# Designing a minibinder against LL-diaminopimelate aminotransferase

A tryptophan, the largest of the amino acids, sits on a helix of bacterial LL-diaminopimelate aminotransferase, at a site that mixes aromatic, aliphatic and polar side chains. An 88-residue minibinder was varied against this target in successive rounds, each built on the best design so far. Every structure and every gain, loss or lack of change described here was estimated by computation, not measured.

Target sequence: MTQCGAAAIFTPEGQSQVRQHIDYYLENARTILDWAHRTGLKAYGGEDSPYVWLQTPDGCGSWEFFDRMLNEAGVVCTPGVGFGPCGEGYVRLTAFNTHDATREAMEQLAGLSL

Starting binder: QSFEESRRAGNRARIDAKRAELEAANGYDAEIKDIIDRLEALADDPSPARSDIASLLRDLYRVRKKLGVSDADALVFGVDVGQLLLAQ

Folding the sequences together gives this model.
Amino acid sequence: MTQCGAAAIFTPEGQSQVRQHIDYYLENARTILDWAHRTGLKAYGGEDSPYVWLQTPDGCGSWEFFDRMLNEAGVVCTPGVGFGPCGEGYVRLTAFNTHDATREAMEQLAGLSL
Amino acid sequence: QSFEESRRAGNRARIDAKRAELEAANGYDAEIKDIIDRLEALADDPSPARSDIASLLRDLYRVRKKLGVSDADALVFGVDVGQLLLAQ
């Protein structure tokens, strides 16, 4: 959720709506983590946040792996180096989508050469 | 479903606000204008081509330092928009 109204979040109803949305997306994060485990790539996050940080393959930079995911599998990620030098060697996958779209993206990632 | 629509509407609003800011800024050039125009067009397109998304995102990231304060915003929502469009 990149655009939640701050006032809505701070009410009891807003806090409940945020939790319901977070739980939905955390199911997607688990789907992403399951895929990552099958590939052998190291993955972090997705437990308390709907973002999964994926370590890129050896010798592959953040932008290079962004390119491969997009061109080989049709999946867009965020290159970790976009958050600063410490993000080099990582990409971020978002779980902010429907369950069907997340499942389809993971199926598309099967086309990725690892 | 409605949160996907909300996310797209939020992304478009951020693009519009950033365009207005950049248009007012001294030094807003034709390259940045072209990139923002293309991002806005993709946000409005119900079925954008994958190659157009990839080309735009690479160009946006290439010029991110020229965008100054907008770098992180432009990169994050541009990539998030791309993930939404490709995953559908």

## Around the target's Trp63 and Phe83

The first round changed tyrosine 61 to tryptophan in the binder's third helix. The starting design could not be placed reliably on the target, so the tyrosine had no known partners. The swap was predicted to improve binding greatly and was carried forward. The new indole lay against target Trp63 and Gly82, and its broader surface probably gave the binder an anchor.

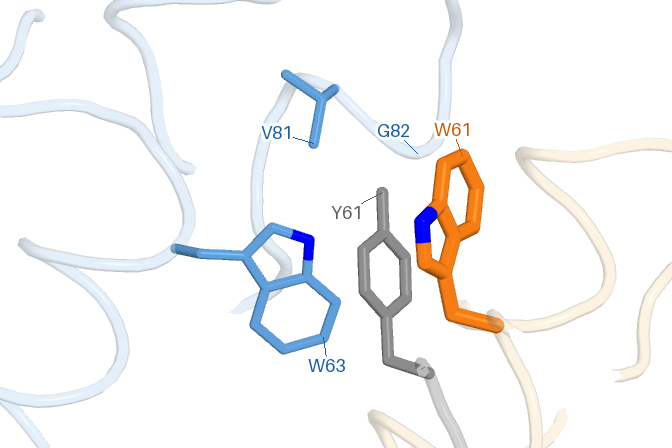
Tyrosine 61 to tryptophan beside target Trp63, Val81 and Gly82, with the old side chain gray, the new one orange and target residues blue. Here and below, any dashes link polar atoms that lie close in one sampled model; only those that persist from model to model count as bonds in the text.

The next round combined leucine 75 to threonine with glutamine 83 to arginine, both in the fourth helix. The leucine had rested on target Trp63, while the glutamine only grazed target Asn97. Predicted binding was sharply reduced, and no dependable pose remained. Lost hydrophobic contact or the added charge could have been responsible, but the two were not separated.

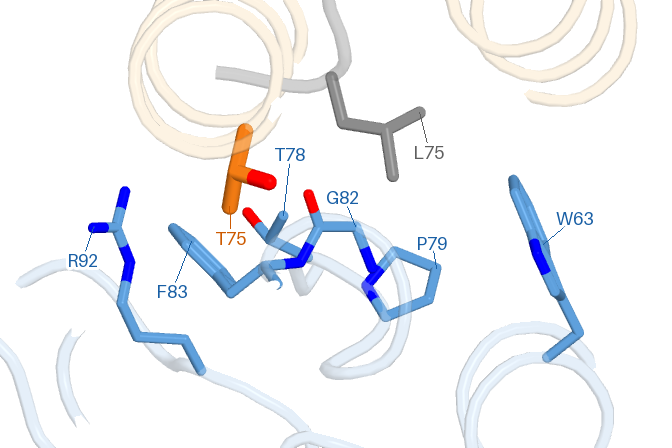
Leucine 75 to threonine, overlaid on the earlier pose near target Trp63, Thr78 and Phe83.

Further along that helix came valine 79 to leucine, at a position lightly touching target Val76, Cys77 and Thr78. This variant was predicted to bind far worse. Its placement became uncertain, perhaps because a longer side chain could not fit so close to the target.

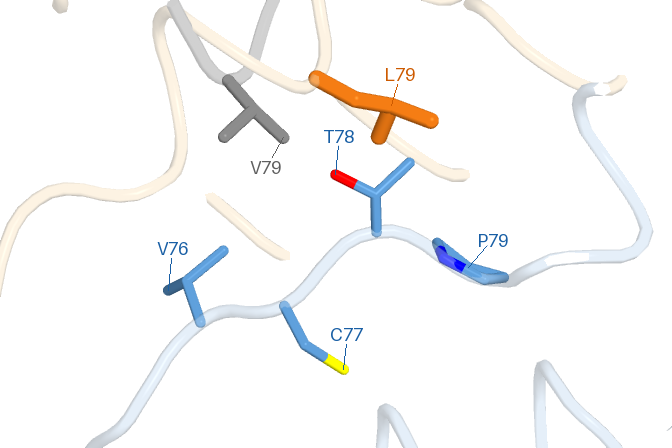
Valine 79 to leucine beside target Val76, Cys77 and Thr78.

Alanine 72 to leucine altered a fourth-helix residue that lay on target Phe83 and shared a backbone hydrogen bond with target Gly82. The swap was expected to hurt, and it left no reliable pose. Such a bond requires the two chains to approach closely, which leucine's bulk may have prevented.

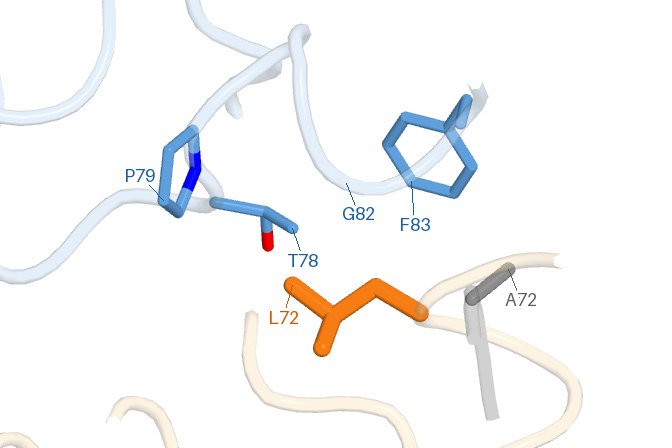
Alanine 72 to leucine near target Gly82 and Phe83.

## Along the Phe66–Asn71 helix and out to Asn97

In the binder's third helix, alanine 54 to leucine enlarged a residue that just brushed target Phe66 and Leu70. The change was predicted to be severely damaging. The binder could no longer be positioned with confidence, suggesting too little room for leucine despite the hydrophobic neighbors.

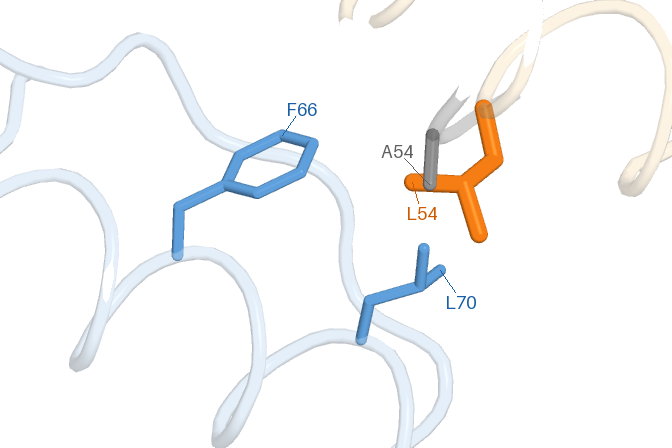
Alanine 54 to leucine facing target Phe66 and Leu70.

Arginine 7 to histidine, in the first helix, was paired with aspartate 71 to threonine, in the fourth. The arginine had hydrogen-bonded to the backbone of target Phe96, and the aspartate had skimmed target Gly82. Together the swaps were predicted to destabilize the complex. The histidine packed against target Asn97 and hydrogen-bonded to it, while the threonine settled on Gly82. These contacts did not explain the decline.

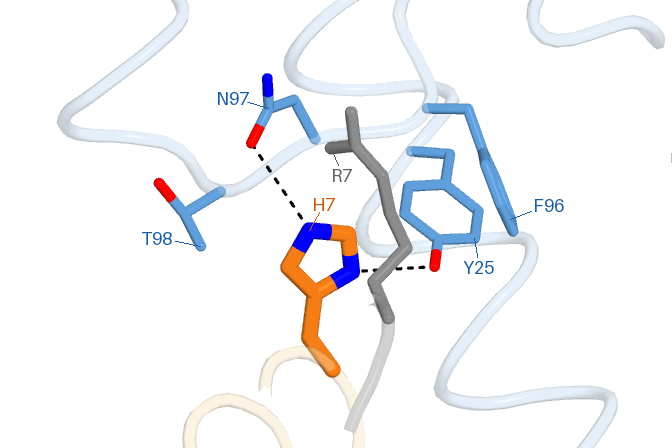
Arginine 7 to histidine near target Phe96 and Asn97, with the old binder overlaid on the new pose.

Arginine 50 to lysine concerned a third-helix residue that leaned on target Leu70 and hydrogen-bonded to the backbones of target Leu70 and Asn71. Predicted binding was essentially unchanged, and arginine was retained. Lysine packed against both residues and kept the bond to Asn71. Either long, positive side chain apparently suited the exposed carbonyls at the end of this target helix.

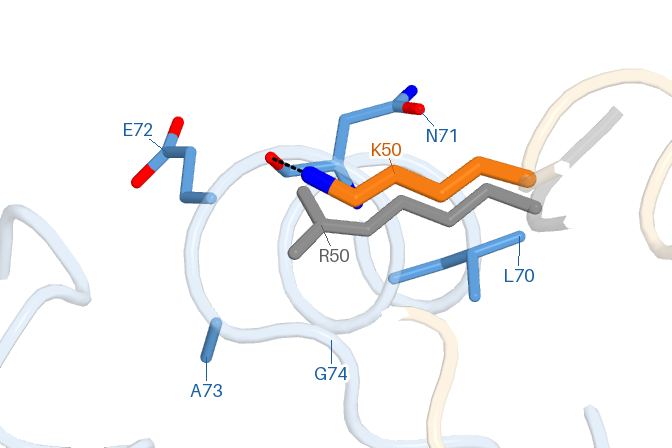
Arginine 50 to lysine beside target Leu70, Asn71 and Gly74.

Two third-helix swaps followed, isoleucine 53 to tyrosine and arginine 58 to threonine. The isoleucine had contacted target Leu70, and the arginine had lain on target Trp63 while forming a salt bridge with target Asp67. The pair was predicted to bind much worse and gave no trustworthy pose. Threonine could not supply the salt bridge and tyrosine may have crowded Leu70, so either might have been the cause.

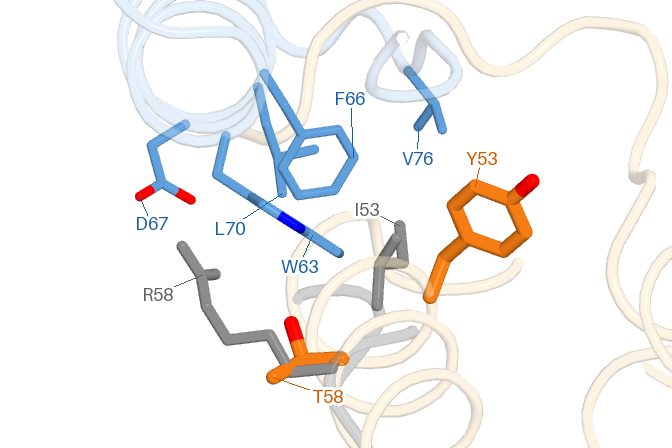
Isoleucine 53 to tyrosine and arginine 58 to threonine, overlaid on the earlier pose near target Trp63, Asp67 and Leu70.

Alanine 54 to glycine removed the methyl group that brushed target Phe66 and Leu70. This was predicted to be advantageous, and the variant became the best design so far. Glycine kept the same faint contacts. Although it usually weakens a helix, here it may have let the two helices sit more comfortably together, consistent with the result for leucine.

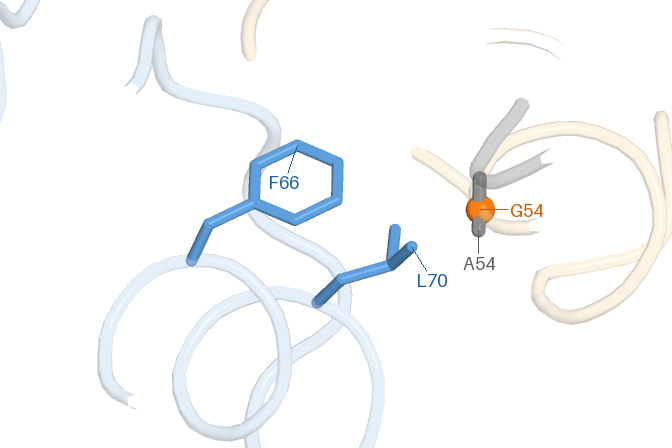
Alanine 54 to glycine facing target Phe66 and Leu70.

## Across the Val76–Thr78 stretch and its flanks

The following round tried leucine 75 to valine, at a binder position now touching target Trp63 and Thr78. A large reduction in binding was predicted. Valine contacted target Thr78 and Phe83 in a shifted pose. Binder Ile53 lost target Val76, binder Leu86 lost target Ala105, and binder Ala72 gave up its bond to target Gly82. Valine branches next to the backbone, which may have fitted this helical position poorly.

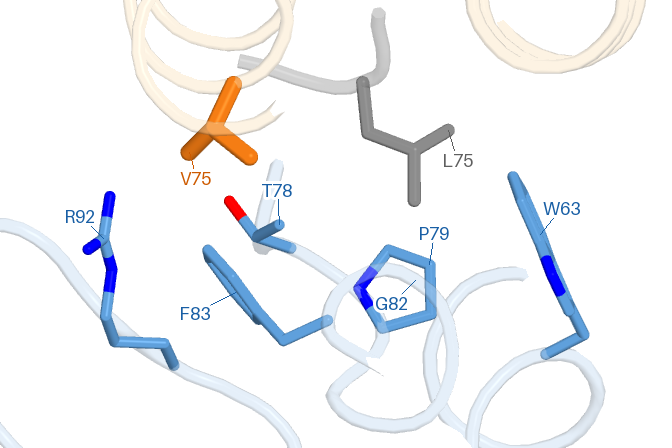
Leucine 75 to valine among target Trp63, Thr78 and Phe83.

Isoleucine 53 to threonine was combined with leucine 85 to valine. The isoleucine had packed on target Leu70 and Val76, while the fourth-helix leucine had loosely touched a patch including target Gly74, Val76 and Thr94. The combination was expected to hurt considerably. Threonine only grazed the isoleucine's partners, and valine made slight contact with just Gly74 and Val76, although binder Leu75 gained target Gly82. Thinner hydrophobic packing at either position was a plausible cause.

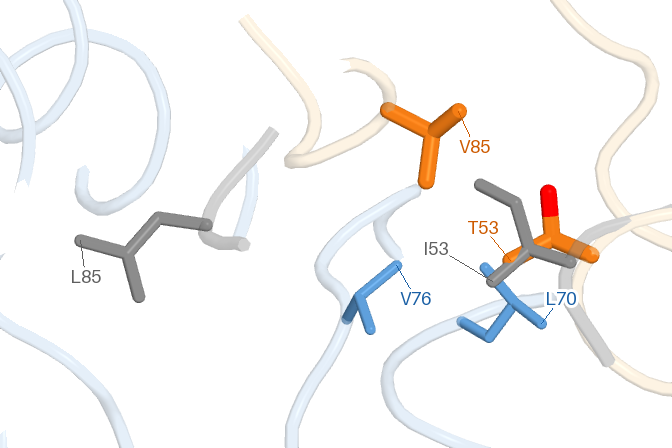
Isoleucine 53 to threonine and leucine 85 to valine near target Leu70 and Val76, with the old binder overlaid on the new pose.

Isoleucine 53 to methionine then changed the residue on target Leu70 and Val76 by itself. Predicted binding fell steeply. Methionine reached both partners, so the contacts offered no explanation. Isoleucine's compact, less flexible shape may have mattered as much as its hydrophobicity.

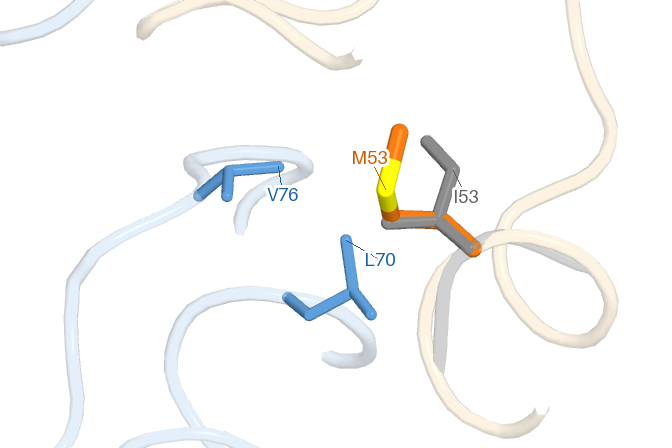
Isoleucine 53 to methionine against target Leu70 and Val76.

Serine 70 to threonine came together with leucine 75 to alanine. The serine, in a binder loop, had no lasting partner, and the leucine lay on target Trp63 and Thr78. This design was predicted to bind far better, and both swaps were carried forward. The threonine likewise made no steady contact, while the alanine met target Phe83 as the binder shifted. Binder Ser51 gained a backbone hydrogen bond to target Asn71, and binder Leu86 moved onto target Leu70 and Gly74. In exchange, binder Phe3 left target Asn97, binder Ile53 left target Val76, and the bond from binder Ala72 to target Gly82 disappeared.

Small, helix-favoring alanine may have allowed a fit unavailable to the branched valine and threonine at position 75. The loop swap could also have contributed, since neither change was tested alone.

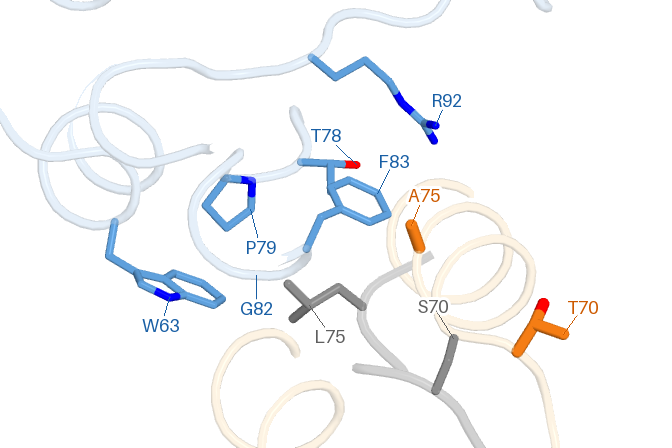
Leucine 75 to alanine, made with serine 70 to threonine, near target Trp63, Thr78 and Phe83.

## Around the target's Leu70 and Gly74

Arginine 50 to alanine and arginine 58 to lysine shared the next round. Binder Arg50 had spanned target Leu70, Asn71 and Gly74, bonding to the Asn71 backbone, while binder Arg58 still engaged target Trp63 and Asp67. The pair was predicted to destabilize the complex greatly, and its pose was unresolved. Alanine lacked the reach and hydrogen-bond donor that lysine had preserved at position 50. Lysine at 58 kept the charge but lacked arginine's flat head, and either loss might have mattered.

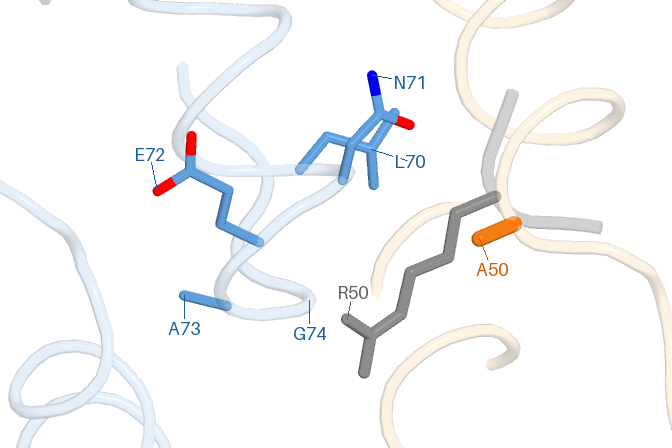
Arginine 50 to alanine, overlaid on the earlier pose beside target Leu70, Asn71 and Gly74.

Leucine 86 to threonine replaced the fourth-helix side chain covering target Leu70 and Gly74. The variant was predicted to bind far worse. Threonine only skimmed target Gly74 and Gln108. Binder Ser51 lost its bond to target Asn71, and binder Val79 lost target Val76. A short, polar residue was probably unable to cover the patch.

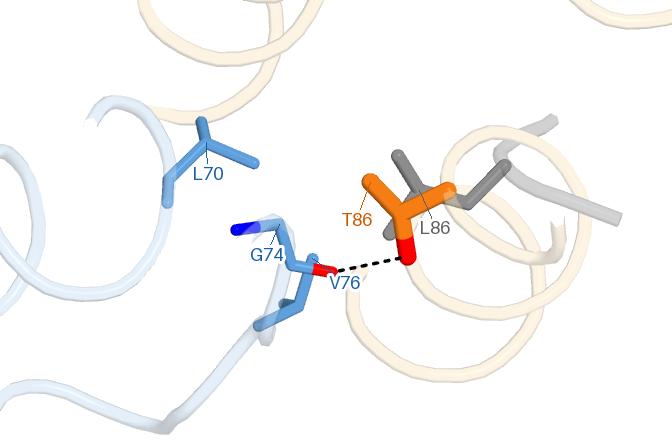
Leucine 86 to threonine near target Leu70, Gly74 and Val76.

Leucine 86 to arginine put a long, charged residue at the same contact with target Leu70 and Gly74. This was predicted to be highly damaging. Arginine scarcely reached Gly74, the pose shifted, and the same Ser51 and Val79 contacts vanished, although binder Phe3 regained target Asn97. Together with threonine, this suggested a need for nonpolar bulk rather than length alone.

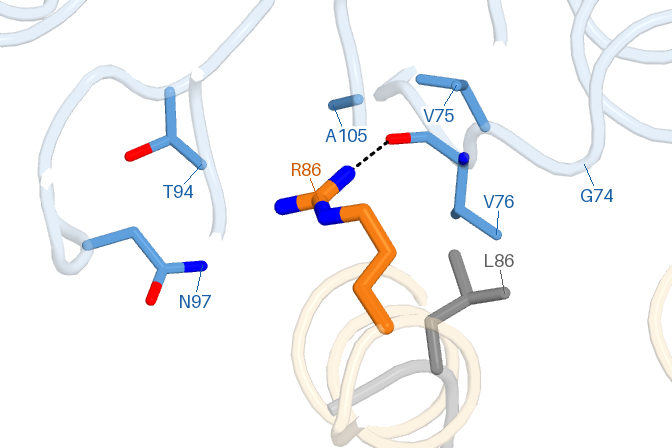
Leucine 86 to arginine near target Gly74, Val76 and Asn97, with the old binder overlaid on the new pose.

## The interface as a whole

The best design overall carried four swaps: tyrosine 61 to tryptophan, alanine 54 to glycine, serine 70 to threonine and leucine 75 to alanine. It had a confidently modelled interface and was predicted to bind far better than the starting design.

Final binder: QSFEESRRAGNRARIDAKRAELEAANGYDAEIKDIIDRLEALADDPSPARSDIGSLLRDLWRVRKKLGVTDADAAVFGVDVGQLLLAQ

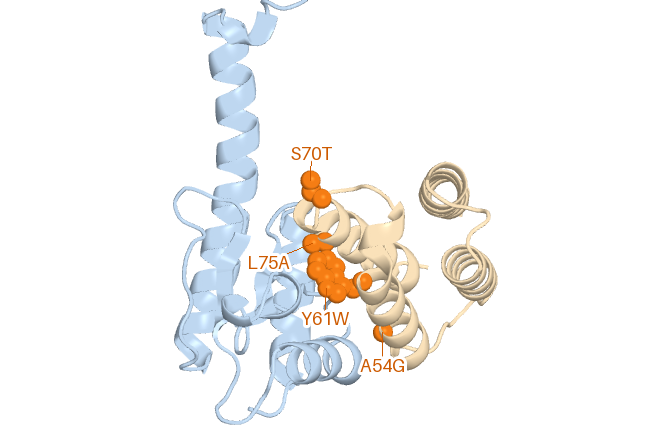
The whole final complex, with the target pale blue, the binder pale orange and side chains that differ from the start as orange spheres.

The predictions favored a binder whose third and fourth helices carried the interface. At one end, they favored tryptophan at 61 against target Trp63 and Gly82. Arginine at 58 lay on Trp63 and paired with target Asp67, though it was never changed alone. At the other end, position 50 suited arginine or lysine reaching the backbone of target Asn71, beside the backbone bond from binder Ser51.

The favored hydrophobic residues were isoleucine at 53 and leucine at 86 on target Leu70, with valine at 79 on target Val76. Binder Leu57 on target Phe66, never varied, completed this surface, and binder Asp71 rested on target Phe83. Small residues were preferred where the chains came close: glycine at 54, alanine at 72 and, alongside threonine at 70, alanine at 75.

The predictions argued against enlarging 54, 72 or 79 to leucine, placing valine at 75, substituting methionine at 53, or putting a polar or charged side chain at 86.